# Side-chain substitutions in a nanobody against a bacterial DNA-binding protein

The target was a bacterial DNA-binding protein: MKTVTLDVRPPADSMADFARVWKTGKAQKTARISFATPELLWRVLTEKRWELLKVLCGAGPVSIREAARRAERDVKAVHGDVTALLNAGVLDKTEDGRIVFPYEAVKVEFLLQAA

The starting nanobody, numbered sequentially along its chain, was: QVQLVESGGGLVQPGGSLRLSCAASGSTLRYRARGWYRQAPGKQRELVAHIFSNGITNYADSVKGRFTISRDNAKNTVYLQMNSLKPEDTAVYYCNEGPGYASAGIVTYYGGEPSWGQGTQVTVSS

Computed backbone of the complex, before any changes:
Amino acid sequence: MKTVTLDVRPPADSMADFARVWKTGKAQKTARISFATPELLWRVLTEKRWELLKVLCGAGPVSIREAARRAERDVKAVHGDVTALLNAGVLDKTEDGRIVFPYEAVKVEFLLQAA
Amino acid sequence: QVQLVESGGGLVQPGGSLRLSCAASGSTLRYRARGWYRQAPGKQRELVAHIFSNGITNYADSVKGRFTISRDNAKNTVYLQMNSLKPEDTAVYYCNEGPGYASAGIVTYYGGEPSWGQGTQVTVSS
């Protein structure tokens, strides 16, 4: 089962780790989407977009029209959410133009700490 | 799912220049980080340069000041300008699409294997 972990990390740390991973050129076993701030995470993953991801989780590639049908939402509204999620790198797109969330599960993980 | 095609290799004299191109098709994430690697006969593949979607670049020490990586997002193509070429630059040059994505404060690691092109030969010889 392919799980993606969503977390919050300072941008400099995320970029340094990314550069380090690339130097090796080796496969990465875990999938992760790191947001610079909690605000960015919530701005990208709105309630409606989260509901859309639940529809797409494990569904394989689908058209935007099919995604809208499964979510029981207006196609124009879903198109806007899909575009935002594609630009954020949360969704992927196949060569034939279908969208996919290539994960079967999502884990959200970050630590709220006193200073 | 992404297909990468390198071009622009060839035979060049020491001190000469070449421009490599790497066109991508099938990719939906035009903001993915892209990179160039090279492999000389009998040696392991090594990083040459990479470029993130936010424009940040990194270079191997051996090519700093001589090579420049750039990208044209409209053409979904990444370039490697190679100047002041030396015999030790002789290798097969591969481009890749990284295991991750970097854009607007979001970094994604997809897991799995990086996507690689088929390679283009660069030979620097008199």

All structures and binding outcomes described here were predicted by modelling, and none was measured.

## The target's Ser14 to Thr24 helix and its surroundings

The first design changed the nanobody's Tyr109 to Lys, in CDR3, and computed binding went down. The tyrosine had lain against the target's Asp17, Phe18 and Arg32, hydrogen bonded to the backbone of Ser14 and Phe18, and paired its main chain with that of Arg32. The lysine variant could not be placed reliably, but a flexible, charged chain was probably a poor substitute for a ring bridging helix and strand.

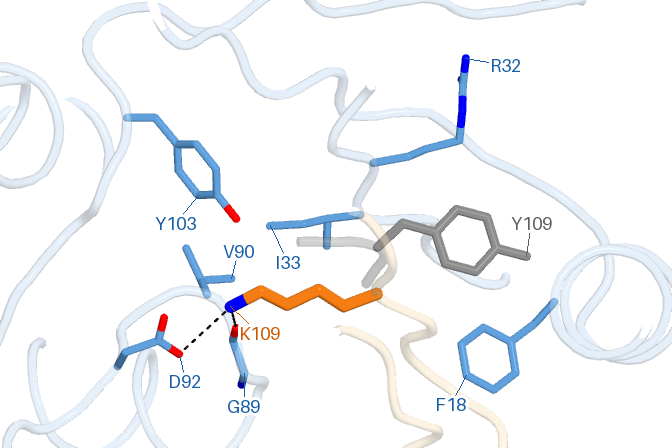
Tyr109 to Lys, with the old side chain in gray, the new one in orange, and target residues including Phe18, Arg32 and Ile33 in blue. Dashes in these pictures mark polar contacts in a single prediction; a bond that most other predictions lack is treated as absent in the text.

Changing Phe52 to Leu in CDR2 and Glu113 to Pro in CDR3 was predicted to be harmless, though no gain. Leucine kept the contact with the target's Phe18 and exchanged Met15 for Trp22, while proline met the target's Ala27 as glutamate had. One set of nonpolar contacts apparently stood in for another, and the starting design was retained.

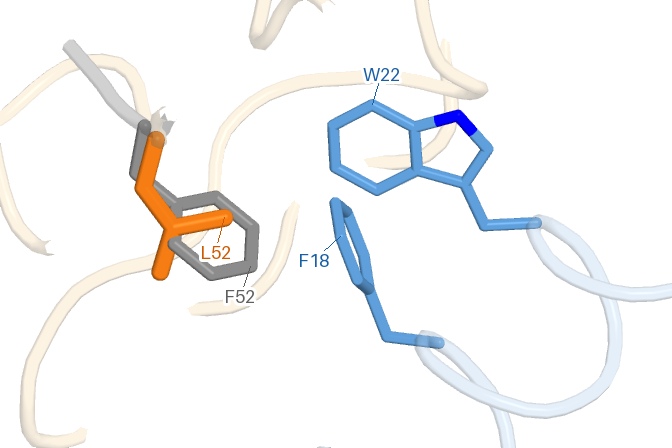
Phe52 to Leu beside the target's Phe18 and Trp22, with the old binder laid onto the new pose.

With Gly26 to Glu in CDR1 and Thr108 to Ser in CDR3, computed binding stayed about level. Glu26 only grazed the target's Glu95, and Ser108 still rested on the target's Ile33, suggesting that the threonine methyl group mattered little. Neither substitution was kept.

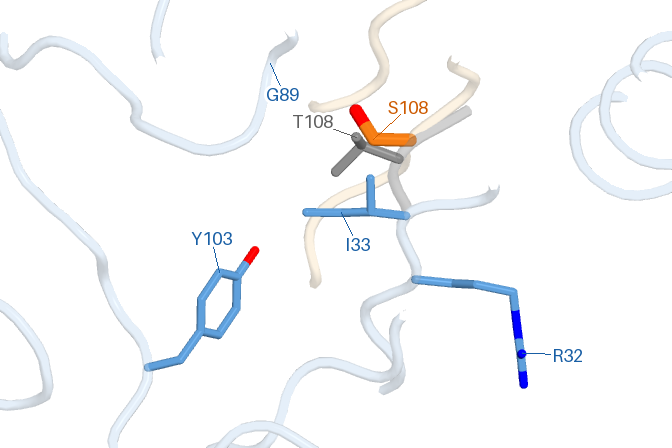
Thr108 to Ser with the target's Arg32, Ile33, Gly89 and Tyr103.

The next design combined Gly35 to Glu, His50 to Tyr and Gly100 to Pro, one in each CDR, and the modelled interaction got weaker. His50 had rested against the target's Trp22, with Gly35 at the edge of that ring and Gly100 near the target's Phe18. Crowding or a charge beside this aromatic patch may have been responsible, but no dependable structure emerged to show it.

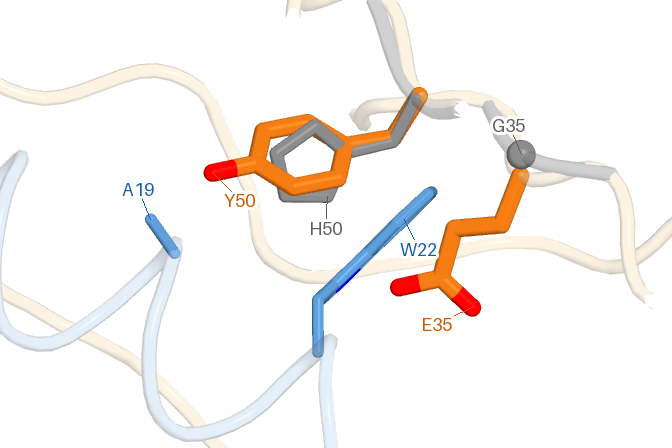
His50 to Tyr and Gly35 to Glu near the target's Ala19 and Trp22, with the variant laid onto the earlier pose.

Changing Ala33 to Phe in CDR1 made predicted binding stronger. Alanine had reached only the target's Trp22, whereas phenylalanine met both Phe18 and Trp22, a helical turn apart, and presumably covered more of their hydrophobic surface. In the nanobody framework, Tyr37 and Arg45 also gained contact with the target's Thr24, and Leu47 with its Lys23. This became the best design so far.

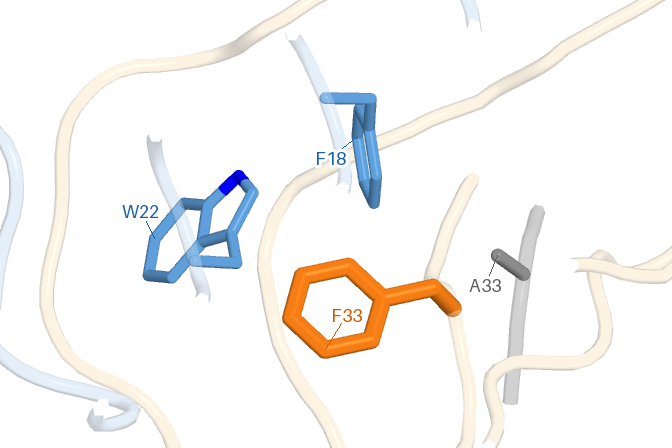
Ala33 to Phe with the target's Phe18 and Trp22.

## The CDR1 and CDR3 contact surfaces

On the Phe33 background, Arg30 to Leu in CDR1 together with Glu113 to Gly in CDR3 was predicted to be harmful. Leucine removed a positive charge from beside the target's Lys93, but the main-chain hydrogen bond to that residue went too. Glycine gave up most of the contact with the target's Ala27. Either loss could have outweighed the relief of repulsion.

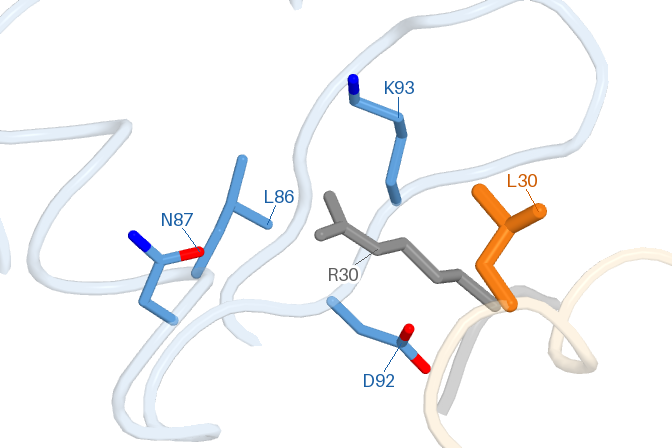
Arg30 to Leu with the target's Leu86, Asn87, Asp92 and Lys93.

When Ala104 to Asp and Ile106 to Gly were made together in CDR3, computed binding fell. Ile106 had sat among the target's nonpolar Phe35, Leu40 and Ala88, whereas glycine offered only a main-chain hydrogen bond to Ala36. Ala104 had brushed the target's Leu40, and the aspartate found no lasting partner. Loss of hydrophobic contact seemed the likelier cause, although this design could not separate the substitutions.

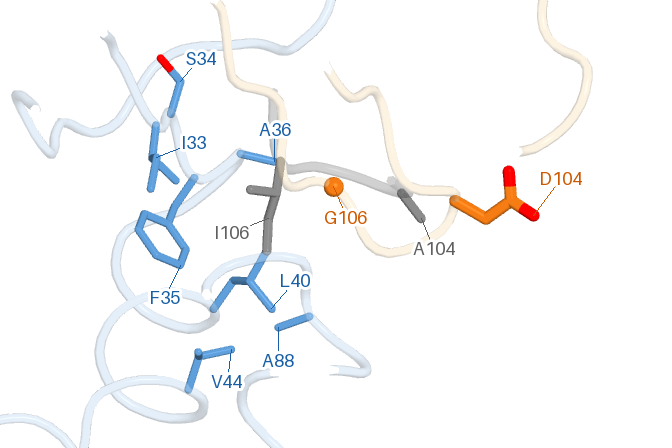
Ile106 to Gly and Ala104 to Asp near the target's Phe35, Ala36, Leu40 and Ala88.

Nearby in CDR3, Ala102 to Phe strengthened the modelled interaction. Alanine had scarcely reached the target's Met15, while the ring lay against both Met15 and Pro11. Covering these nonpolar side chains plausibly supplied the gain, perhaps aided by new contacts from the nanobody's Phe52 to the target's Ala19 and Trp22. Phe102 joined Phe33 in the best design so far.

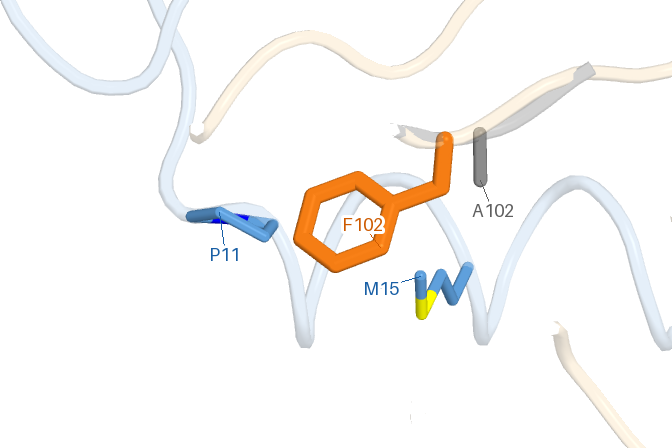
Ala102 to Phe with the target's Pro11 and Met15.

Ile106 to Gly was then made alone, and predicted binding was far weaker. Contacts with the target's Phe35, Leu40 and Ala88 again gave way to a main-chain bond with Ala36, and the nanobody adopted a different pose. This suggested that the branched side chain anchored CDR3 in a way that a backbone hydrogen bond could not.

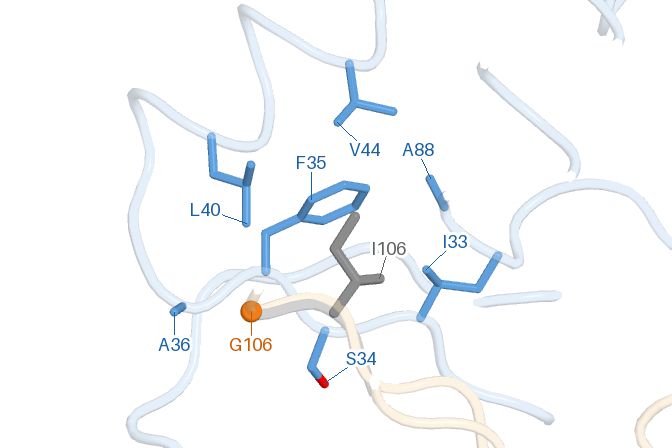
Ile106 to Gly with the target's Phe35, Ala36, Leu40, Val44 and Ala88.

Pairing Arg30 to Leu in CDR1 with Pro114 to Leu in CDR3 sent computed binding sharply down. Arg30 had no stable partner in the best design so far, whereas Leu30 lay against the target's Lys93 and bonded to its backbone. Leu114 kept proline's contact with the target's Gly25 and added Ala27. These local gains did not explain the result, but the cost may have lain in CDR2, where His50, Phe52 and Asn54 lost contact with the target's Lys23, Ala19 and Met15, respectively.

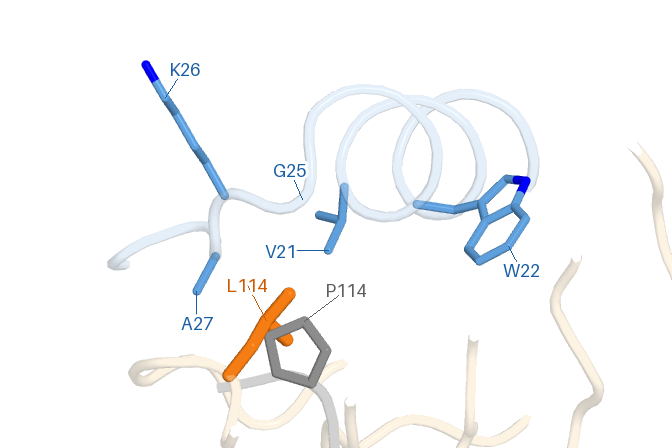
Pro114 to Leu near the target's Trp22, Gly25, Lys26 and Ala27.

A design carrying Thr28 to Ile in CDR1, with Val107 to Ile and Pro114 to Leu in CDR3, had weaker predicted binding. Val107 had contacted the target's Pro11, Ser14 and Met15 and paired with the backbone of Ser34. In a shifted pose, Ile107 merely skimmed the target's Ile33 and Ser34. Ile28 made only glancing contacts, Leu114 again reached the target's Ala27, and the same CDR2 contacts disappeared. The shift may have mattered more than any one side chain.

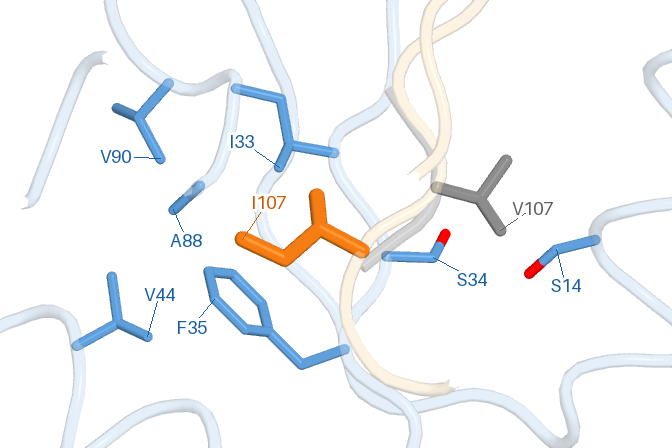
Val107 to Ile near the target's Ser14, Ile33, Ser34 and Phe35.

Arg30 to Leu and Phe33 to Pro in CDR1, combined with Val107 to Ile in CDR3, raised computed binding. Leu30 lay along the target's Lys93, Thr94 and Glu95, and its backbone hydrogen bonded to Asp92 and Lys93. Ile107 this time preserved the pairing with the target's Ser34 and touched Ser14, Met15 and Phe18, while Pro33 kept Trp22 but relinquished Phe18. Since Leu30 and Ile107 had each appeared in less favorable designs, their value probably depended on context, and no single substitution could be credited. All three were carried forward with Phe102.

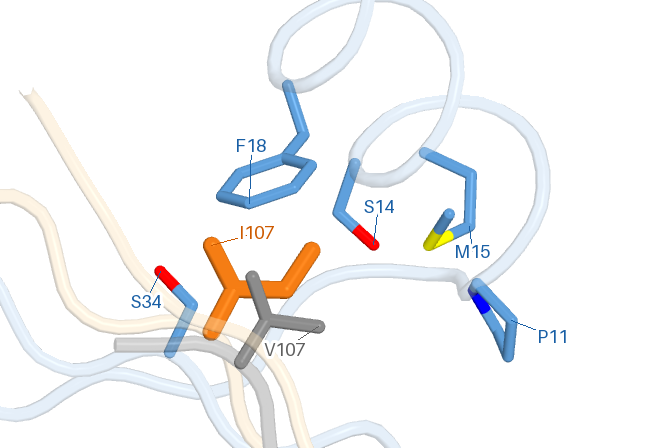
Val107 to Ile with the target's Pro11, Ser14, Met15, Phe18 and Ser34.

## CDR1 beside the target's Asp92

The CDR1 substitution Tyr31 to Trp weakened the modelled interaction. Tryptophan retained tyrosine's contacts with the target's Leu86, Asp92 and Lys93 and added a hydrogen bond to the Leu86 backbone. However, the nanobody's Leu30 lost its bond to Asp92 and its close fit against Lys93, so the larger ring may have been accommodated at its neighbor's expense.

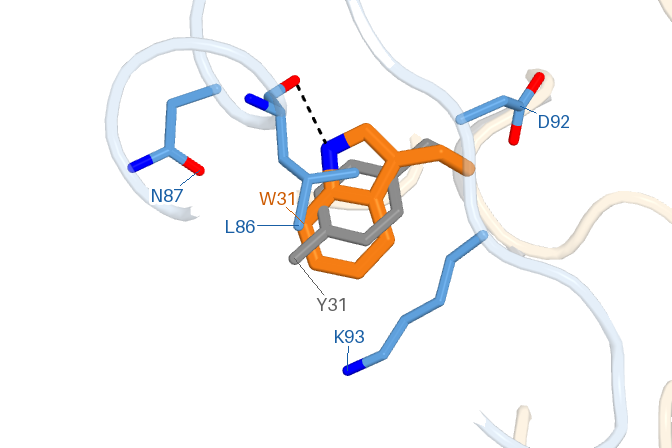
Tyr31 to Trp with the target's Leu86, Asn87, Asp92 and Lys93.

One position along, Arg32 to Ser was predicted to be very harmful. Both residues made only marginal contact with the target's Asp92, although the arginine had formed a salt bridge with it in the starting design. The nanobody's Leu30 lost the target's Thr94 and Glu95, and its Ile106 lost Val44. Arginine may have supplied electrostatic attraction or supported the loop, but its direct contacts did not account for so large a drop.

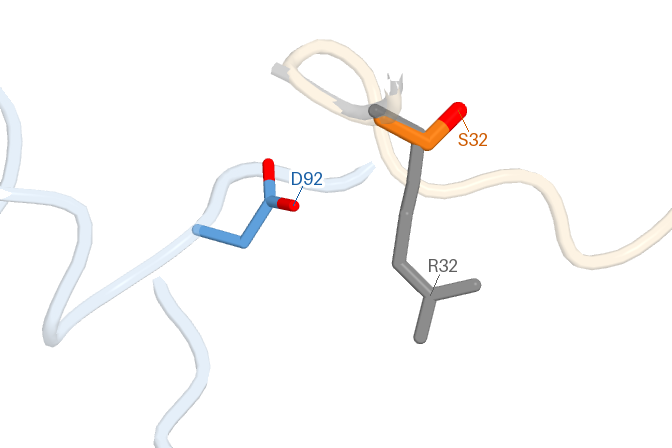
Arg32 to Ser beside the target's Asp92.

## The CDR flanks and the target's Gly25 to Lys29 loop

With Glu113 to His and Pro114 to Asn near the end of CDR3, computed binding went up. Histidine had less contact with the target's Ala27 than glutamate had, but Asn114 stayed against Ala27 and hydrogen bonded to the backbone of Gly25 and Ala27. The nanobody's Asn96 and Pro99 also engaged Gly25, and its Tyr101 bonded to the target's Asn87 backbone. An amide can donate hydrogen bonds that proline cannot, which plausibly suited this loop, though the substitutions were not separated. Both entered the best design so far.

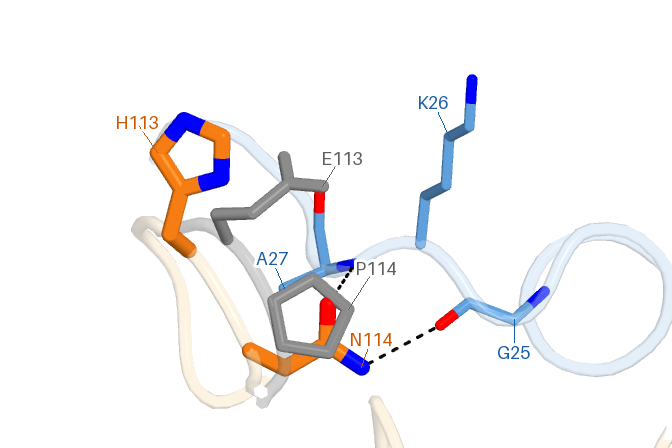
Pro114 to Asn and Glu113 to His with the target's Gly25, Lys26 and Ala27.

Changing the adjacent Gly112 to Tyr left predicted binding weaker. Glycine had paired its main chain with the target's Gln28 and Lys29, whereas tyrosine only brushed Ala27 and Gln28. The contacts just gained by the nanobody's Asn96, Pro99 and Tyr101 also vanished. Such a close backbone approach probably relied on glycine's small size or flexibility.

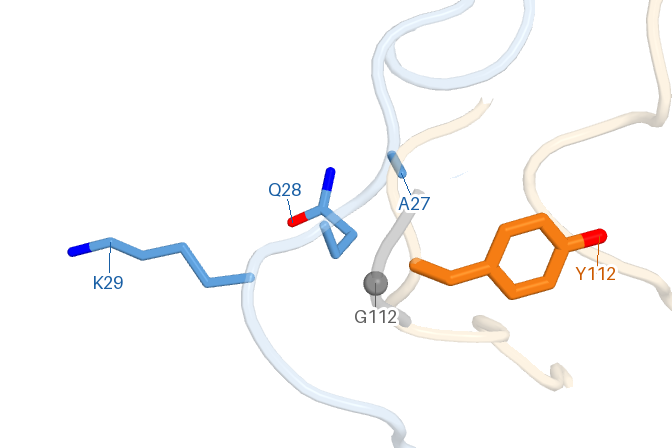
Gly112 to Tyr with the target's Ala27, Gln28 and Lys29.

After Gly26 to Ala in CDR1, the modelled interaction got much weaker. Both residues lay at the fringe of the target's Glu95, yet the same contacts of Asn96, Pro99 and Tyr101 in CDR3 were lost. Local contacts offered no explanation, and because glutamate had been tolerated here in an earlier combination, a strict need for glycine could not be inferred.

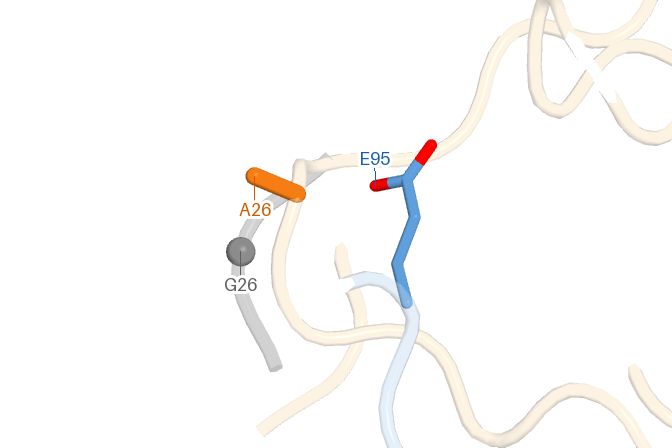
Gly26 to Ala near the target's Glu95, with the old binder laid onto the new pose.

Combining Arg34 to Asn and Gly35 to Tyr in CDR1 with Tyr109 to Phe in CDR3 lowered computed binding greatly. Asn34 lost arginine's faint contact with the target's Trp22, while Tyr35 pressed against that ring. Phe109 kept tyrosine's neighbors but, lacking the hydroxyl, made no hydrogen bond to the target's Phe18 backbone. The nanobody's Leu30 and Tyr31 also lost their bonds to the target's Asp92. The missing hydroxyl and a disturbed CDR1 could both have contributed.

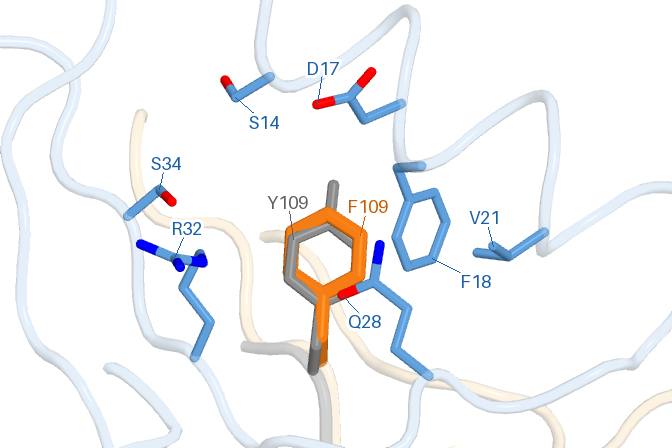
Tyr109 to Phe near the target's Asp17, Phe18, Val21, Gln28 and Arg32.

## The interface as a whole

The best design overall carried Leu30, Pro33, Phe102, Ile107, His113 and Asn114, and its predicted binding was far stronger than that of the starting nanobody.

Its sequence was: QVQLVESGGGLVQPGGSLRLSCAASGSTLLYRPRGWYRQAPGKQRELVAHIFSNGITNYADSVKGRFTISRDNAKNTVYLQMNSLKPEDTAVYYCNEGPGYFSAGIITYYGGHNSWGQGTQVTVSS

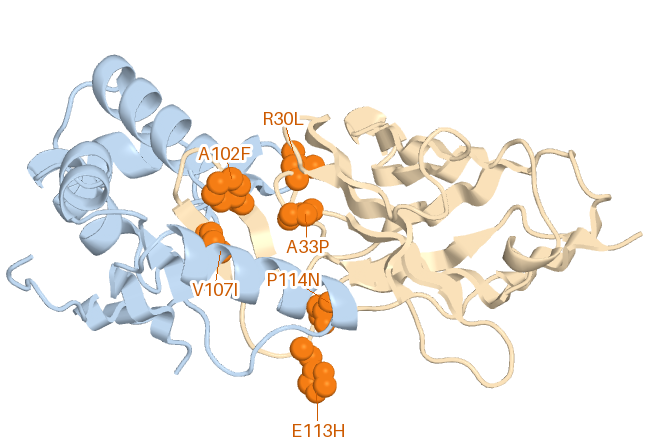
The final complex, with the target in pale blue, the nanobody in pale orange and the side chains that differ from the start as orange spheres.

The predictions favored a binder that covered two hydrophobic areas of the target. The patch around Phe35, Leu40 and Ala88 called for a substantial nonpolar side chain such as the nanobody's Ile106. The helix face bearing Met15, Phe18 and Trp22 suited an aromatic ring at binder position 102, tyrosine at 109, and nonpolar residues at 33, 52 and 107.

Around these areas, the predictions favored hydrogen bonds to the target's backbone. Binder positions 105, 107 and 109 paired with the target's Arg32 to Ala36 stretch, and glycine at 112 and asparagine at 114 engaged its Gly25 to Lys29 loop. In CDR1, Leu30 and Tyr31 met the target's Asp92 and Lys93, with Arg32 best retained, although Leu30 was favored only alongside Pro33 and Ile107.

Single substitutions argued against glycine at 106, serine at 32, alanine at 26, lysine at 109, tryptophan at 31 and tyrosine at 112. Larger residues at 35 and leucine at 114 were also suspect, though tested only in combinations. Added bulk tended to be favored where it reached nonpolar surface on the helix, and disfavored where it displaced existing backbone hydrogen bonds.